An asparagine borne on a helix, beside a glycine, a serine and a leucine, marked the binding site on the target, a histidine kinase from Cellvibrionaceae (possibly a single domain of it). The binder was a nanobody, numbered sequentially along its chain. All structures were modeled, so every binding effect described here is a prediction, not a measurement.

Target: MTSSVDAETLTMLKDVMEDDFDTLITTYVDDVVARIPRLKAALGSQNFEDLRHCAHSLKGSSSNLGALPLADLCMQVETLAKEMCVEGVEPLLTQIETEFHQVKAQLEAF

Starting nanobody: EVQLVESGGGLVQAGGSLRLSCVASGIIDEDSLMAWYRQPPGNERDWVATIIGDIEAYADSVKGRFTVSRDNAKNTLYLQMNSLEPEDTATYYCWDHIGSIWGQGTLVTVSS

Modelled complex:
């Protein structure tokens, strides 16, 4: 599948939530916009616990909305943070930003 | 297999508070999207609140009065309801996205 968000997952959520689906999407998008700078700040200060926690939470919310490539990137950051490893994290945060832009576009167009 | 059991409903005076619990009897993903819905007597089921990881979303009608939370150690979803009004009278249901399952519901009656 080439999409950033699984359409079957979104269809099911929208069927359950109806008119309130947009509120959930807006809340998620706003959360991710705020979370990406927190990931970068945690990396810059080498605060591995904050990095791990922030990545873990983003992984969970993204997975539940069907944004599986984004969730996978977050899992990789989480794994490196558990190992207290800085190397490789910055490129992953860049990939998370890029993937999020695709996720946002697909969620808002849904 | 997972089952959801709501509790904590009852009769309360307007302006009062209640805390609802939803206990899962099986394994629930700690980051699973879970939600509270309510069905007023004679009406359709309405969304109340959703939790995904640490993200909370609320219907406009309950924002500022209700708080959803989760205790993963106890496999329990909570709904703290403050400043209750007669219009909050409904059967409240817990829902789990991953299992696509609903609880049996707990009745909340708010008297004026």

In the starting model, the backbone of binder Asp31 and Leu33 in CDR1 hydrogen-bonded to target Asn64. CDR2 covered target Leu24, Thr27, Tyr28 and Ser61, while CDR3 and the framework met the stretch from target Met12 to Thr23. Every mutation was made in the nanobody and judged against the current lead, initially the starting design.

The A57G variant's predicted affinity fell sharply. Binder Ala57 in CDR2 had rested against target Thr27, and the variant could not be placed reliably on the target. Glycine may have both removed that contact and loosened the backbone.

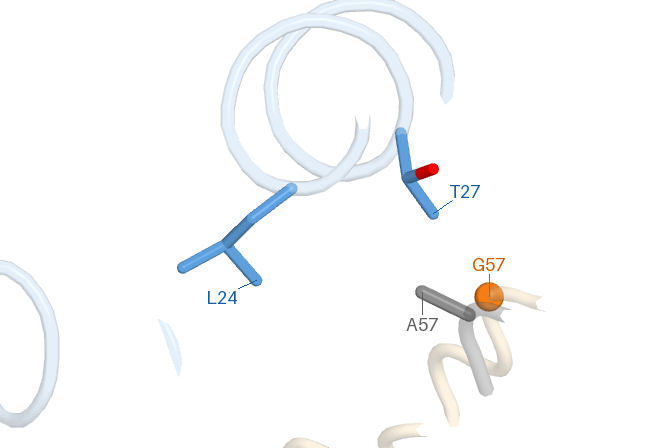
A57G near target Leu24 and Thr27, with the old side chain in gray, the new in orange and target residues in blue. These views use one predicted model apiece and draw its polar contacts as dashes; a bond that most other predictions lack is treated as absent in the text.

In terms of predicted binding, D31N+L33Y was a large step backward. Both CDR1 residues had held target Asn64 through their backbone, with binder Asp31 also touching target Gly60 and binder Leu33 touching target Leu13. No dependable complex emerged, and neither mutation could be singled out.

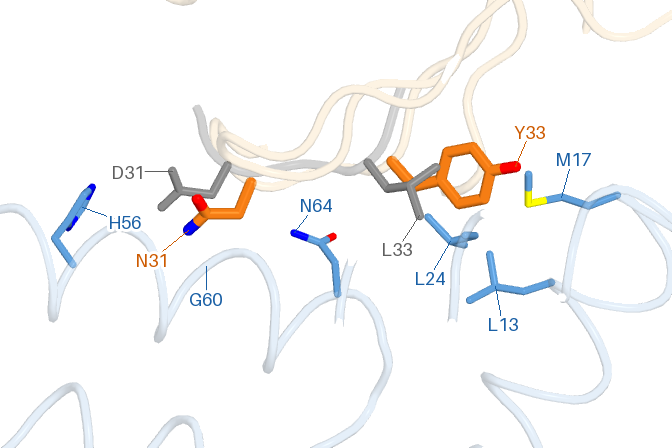
D31N+L33Y near target Leu13, His56, Gly60 and Asn64.

S32G+I52M appeared beneficial to computed binding and became the current lead. In CDR2, methionine kept isoleucine's contacts with target Leu24, Asn64 and Leu65, and exchanged target Ser61 for Tyr28. Its longer, flexible chain may have suited this largely nonpolar patch, though the mutations were not separated. CDR1 position 32 only grazed target Asn64 in either form. The gain came although binder Glu30 lost its hydrogen bond to target His56 and binder Asp54 its salt bridge to target Arg35.

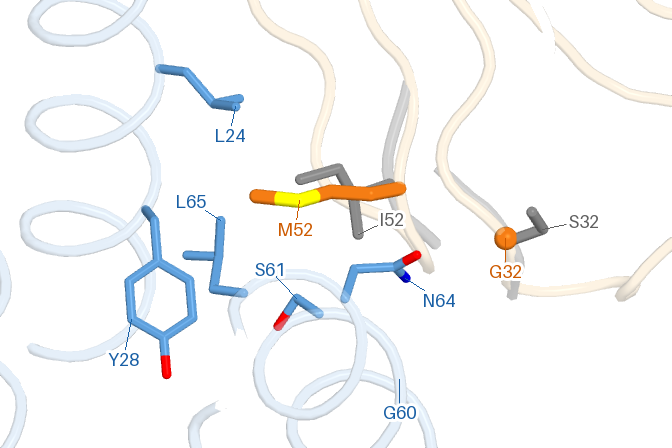
S32G+I52M near target Leu24, Tyr28, Asn64 and Leu65.

The D54Y variant's modeled affinity decreased. Tyrosine at this CDR2 position still touched target Ser57 but lacked aspartate's hydrogen bond to it, suggesting that a bulky ring was a poor substitute for a carboxylate.

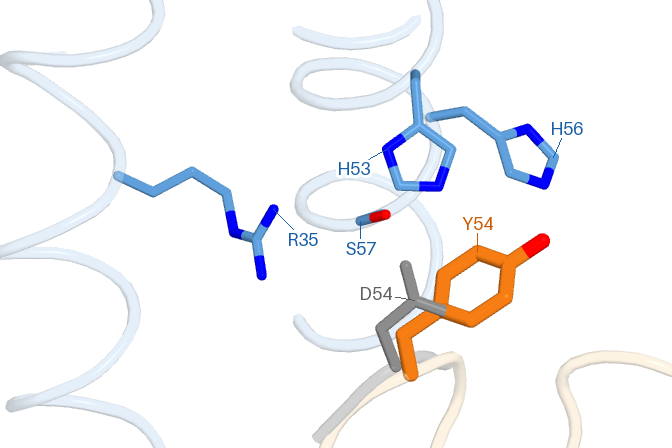
D54Y near target Arg35, His53 and Ser57.

For predicted binding, D54E+S100N was neither a gain nor a loss, and it was not retained. Glutamate preserved the negative charge and the hydrogen bond to target Ser57, and added one to target His53. CDR3 position 100 stayed peripheral, brushing target Val16 instead of Met12.

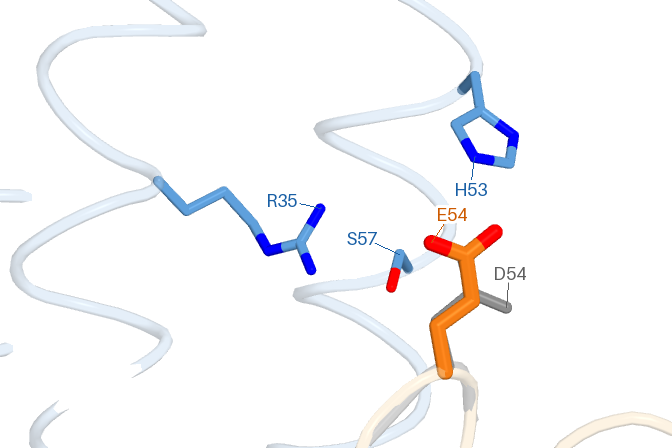
D54E near target Arg35, His53 and Ser57.

Y58T+W95R appeared strongly detrimental to modeled binding, and its placement on the target was uncertain. Binder Tyr58 in CDR2 had only skimmed target Thr23, whereas binder Trp95 in CDR3 had covered target Leu13 and Val16. A charge on that hydrophobic surface was a plausible, though unisolated, cause.

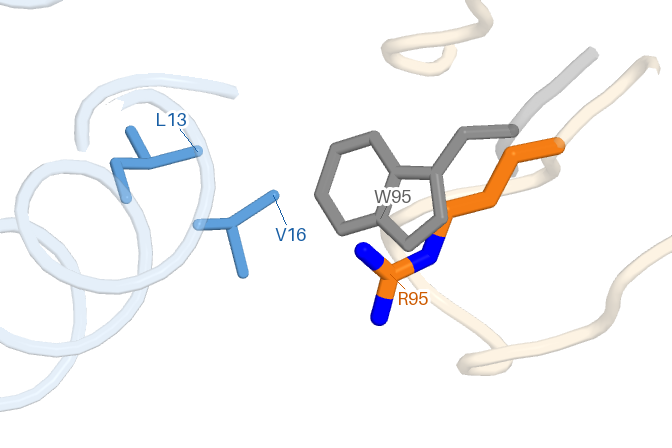
W95R near target Leu13 and Val16.

The A57P+S100T variant's computed affinity declined. Proline still met target Thr27 and threonine settled against target Met12, but binder Leu33 lost target Leu13. Proline's constrained backbone may have shifted the fit.

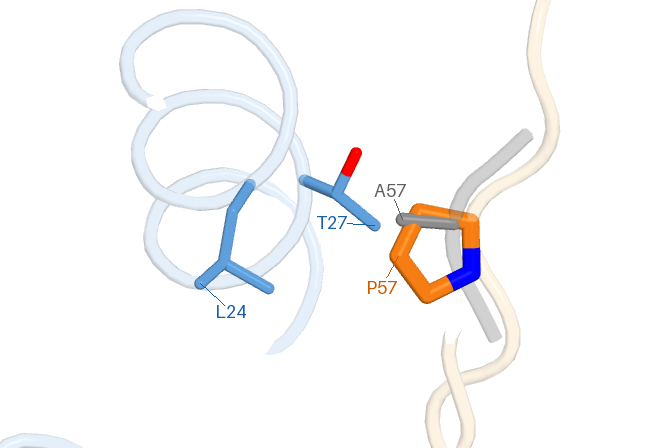
A57P near target Leu24 and Thr27.

G32S+D54H was a step backward in predicted binding. The restored serine, like glycine, hardly reached target Asn64. Histidine gave up the hydrogen bond to target Ser57 but formed others with target Asp31 and Arg35. These contacts did not readily explain the decline, which could have reflected the lost charge, the reversion or both.

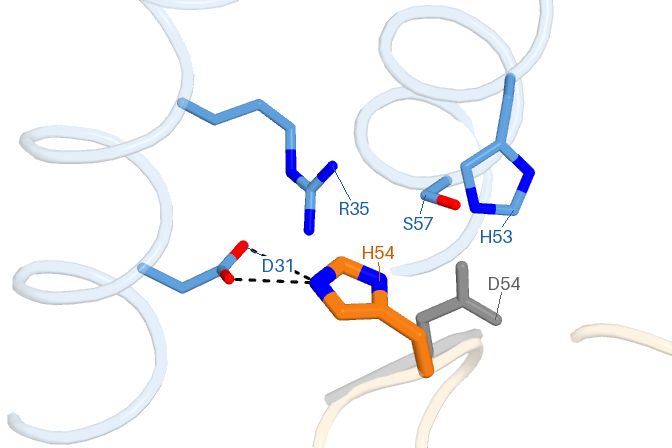
D54H near target Asp31, Arg35 and Ser57.

D31N+T50I appeared highly unfavorable for computed binding. Asparagine retained aspartate's contacts with target His56, Gly60 and Asn64, and bonded to the His56 backbone as well. Isoleucine at CDR2 position 50 pressed against target Met17 and Leu24, which threonine had only brushed. Binder Glu30 and Asp54 regained their original polar partners, but binder Leu33 lost target Leu13 and binder Ile55 lost target Ser61. The added bulk may have displaced neighboring contacts, although the contacts alone did not account for so large a drop.

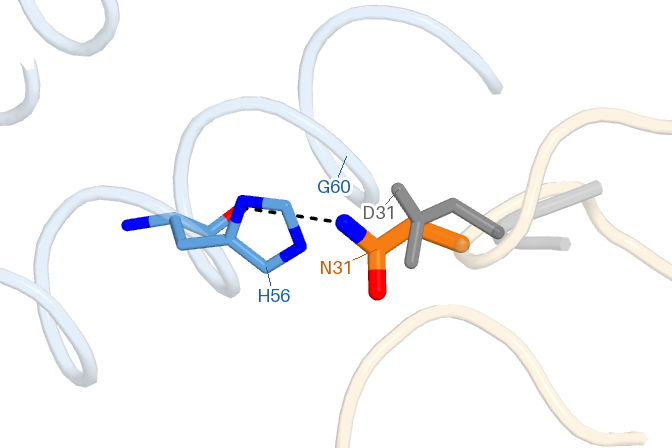
D31N near target His56 and Gly60.

The T50Q variant's predicted affinity dropped steeply, and no trustworthy binding arrangement was found. A longer, polar side chain probably fitted poorly where threonine had lain near hydrophobic target Met17 and Leu24.

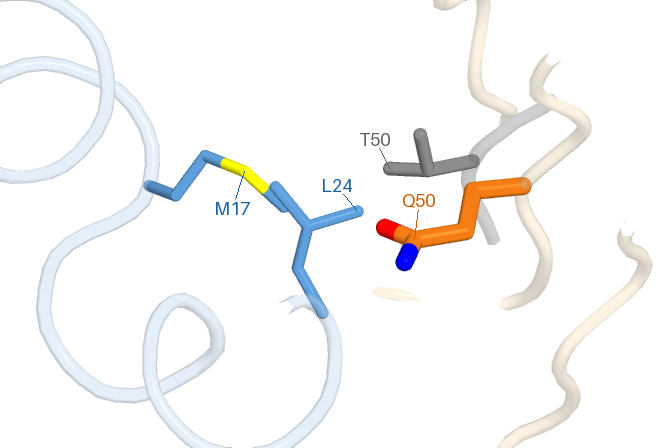
T50Q near target Met17 and Leu24.

In modeled binding, A57I+S100N was level with the current lead and was set aside. Isoleucine added target Leu24 to the Thr27 contact, asparagine lay against target Met12, and binder His97 bonded to the backbone of target Asn64. Binder Leu33, however, moved from target Leu13 to Leu24, and framework Trp47 lost target Met17 and Thr23. Gains and losses apparently canceled.

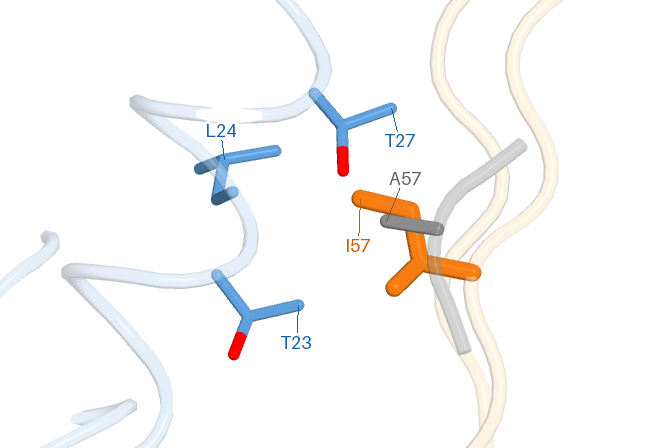
A57I near target Thr23, Leu24 and Thr27.

G53A appeared beneficial to predicted binding and was carried forward. Glycine in CDR2 had scarcely touched target Asn64, whereas alanine nestled against target Gly60 and Ser61. The methyl group probably filled space left by those small residues and may have stiffened the loop. Neighboring binder Asp54 lay less closely against target Ser57 but recovered its salt bridge to target Arg35.

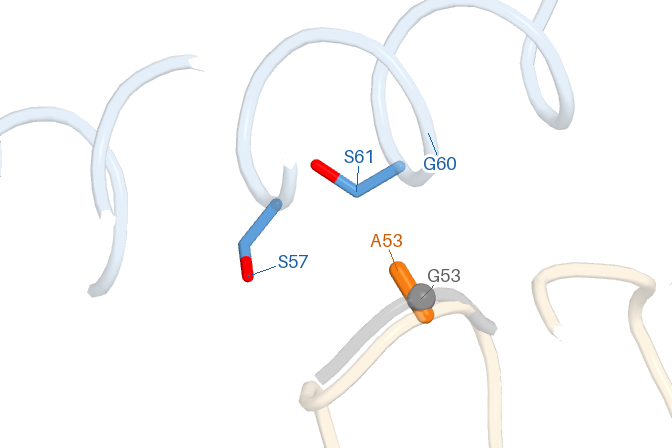
G53A near target Ser57, Gly60 and Ser61.

The M52T+E56Q variant's computed affinity decreased greatly. Methionine had spanned target Leu24, Tyr28, Ser61, Asn64 and Leu65, but threonine reached only Asn64. It hydrogen-bonded there, while binder Leu33 lost its backbone bond to the same residue. CDR2 position 56 remained marginal near target Thr27, so the vacated patch was the likelier cause.

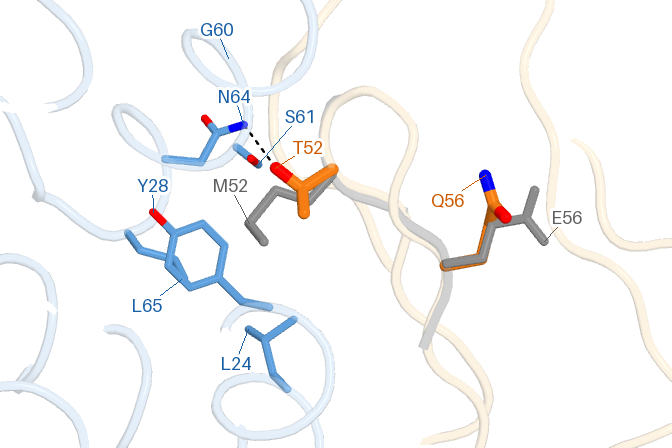
M52T+E56Q near target Leu24, Tyr28, Asn64 and Leu65.

For predicted binding, L33Y+Y58S was a major step backward. Tyrosine preserved leucine's contacts with target Leu13 and Asn64 and added Leu24, while serine gave up a faint contact with target Thr23. The contacts offered little explanation, although both variants carrying L33Y fared very poorly.

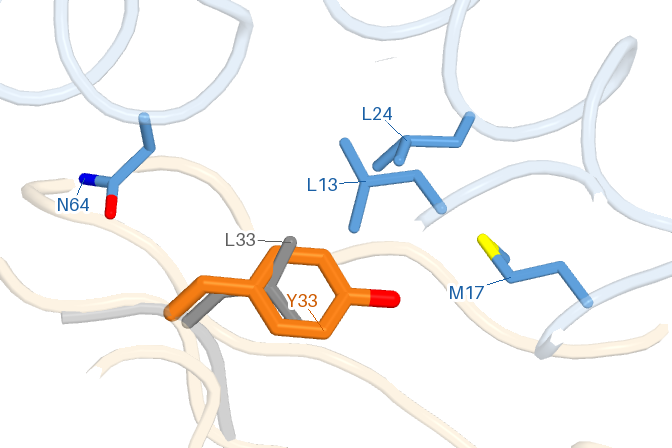
L33Y near target Leu13, Leu24 and Asn64.

H97F+I98L appeared favorable for modeled binding and became the current lead. In CDR3, histidine had touched only target Leu13, whereas phenylalanine extended across target Thr9, Met12 and Leu13. Position 98 made no lasting contact in either form, so the more hydrophobic ring was the probable, but unisolated, contributor. The gain came despite binder Asp54 approaching the like-charged target Asp31.

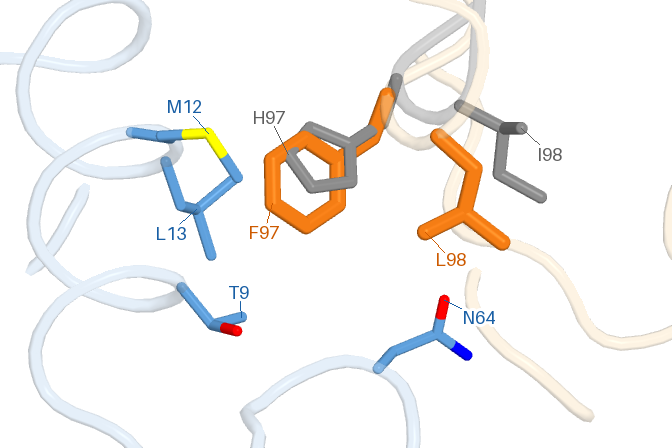
H97F+I98L near target Thr9, Met12 and Leu13.

The M52V+A57H variant's predicted affinity fell markedly, with no reliable complex. Valine probably lacked methionine's reach toward target Tyr28 and Leu65, and histidine put a polar ring where alanine had met target Leu24 and Thr27. Either could have been responsible.

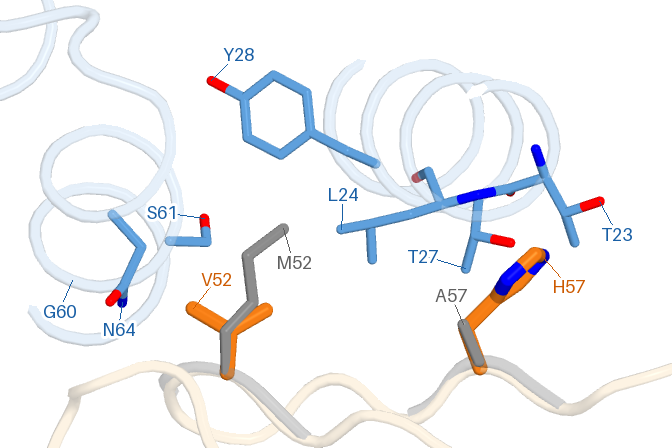
M52V+A57H, laid onto the earlier design's pose, near target Leu24, Thr27 and Tyr28.

In computed binding, G32H+A57H was far behind the current lead. Position 32 still only grazed target Asn64, but histidine at 57 left target Leu24 and Thr27 for Thr23. Binder Trp47 lost target Met17 and binder Ile55 lost target Ser61, although binder Glu30 again bonded to target His56. The ring at 57 may have pushed these surfaces out of register.

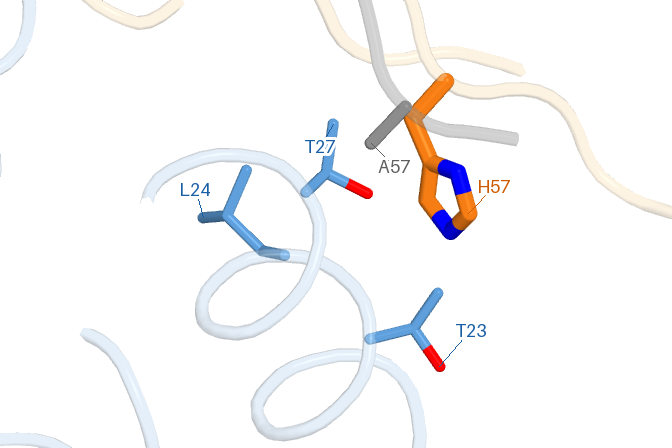
A57H near target Thr23, Leu24 and Thr27.

T50S appeared detrimental to predicted binding. Threonine by then rested against target Leu24, whereas serine only brushed target Met17. Binder Leu33 gained a contact with target Leu24, but this apparently did not make up for the missing methyl group.

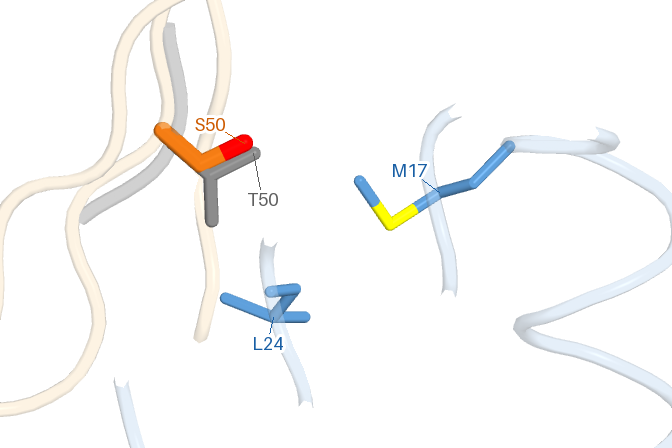
T50S near target Met17 and Leu24.

The F97N variant's modeled affinity decreased. Asparagine lost target Thr9 and Met12 and only skimmed Leu13. This single mutation supported the inference that a large nonpolar side chain suited the position.

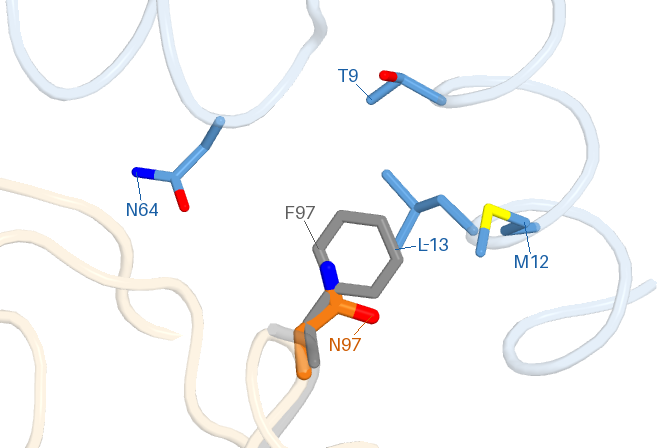
F97N near target Thr9, Met12 and Leu13.

The best design overall carried S32G+I52M+G53A+H97F+I98L. It was predicted to bind far better than the starting nanobody, and its interface was modeled with confidence.

Final nanobody: EVQLVESGGGLVQAGGSLRLSCVASGIIDEDGLMAWYRQPPGNERDWVATIMADIEAYADSVKGRFTVSRDNAKNTLYLQMNSLEPEDTATYYCWDFLGSIWGQGTLVTVSS

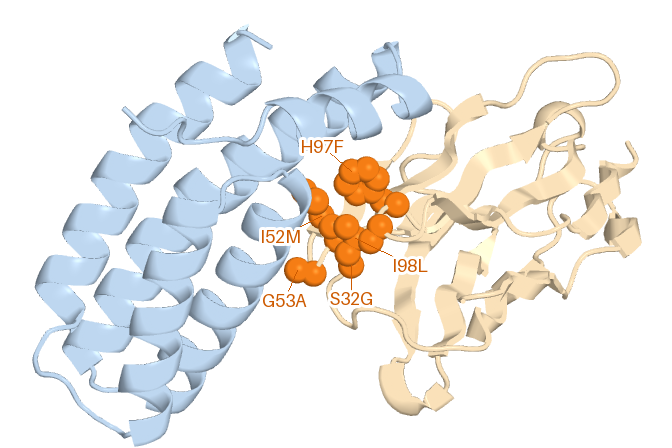
The final complex, with the target in pale blue, the binder in pale orange and side chains differing from the start as orange spheres.

Overall, the predictions favored close nonpolar coverage of the target's helices. Binder Phe97 and Trp95, supported by framework Tyr37, Trp47 and Trp102, supplied aromatic surface over target Thr9, Met12, Leu13, Val16 and Met17. Position 52 favored a long, flexible hydrophobic chain reaching target Leu24, Tyr28 and Leu65, with binder Ile55 alongside. Position 53 favored alanine over glycine against target Gly60 and Ser61. Threonine at 50 outperformed both smaller and larger replacements, and position 57 suited alanine or, in a paired variant, isoleucine.

Among polar contacts, the models favored keeping binder Asp31 and Leu33 with their backbone bonds to target Asn64, and an acidic residue at 54 near target Ser57 and Arg35. They disfavored glycine at 57, glutamine or serine at 50 and asparagine at 97. On the weaker evidence of paired mutations, they also disfavored short side chains at 52, tyrosine at 33, histidine or proline at 57 and arginine at 95. Additional hydrogen bonds did not by themselves improve predicted binding.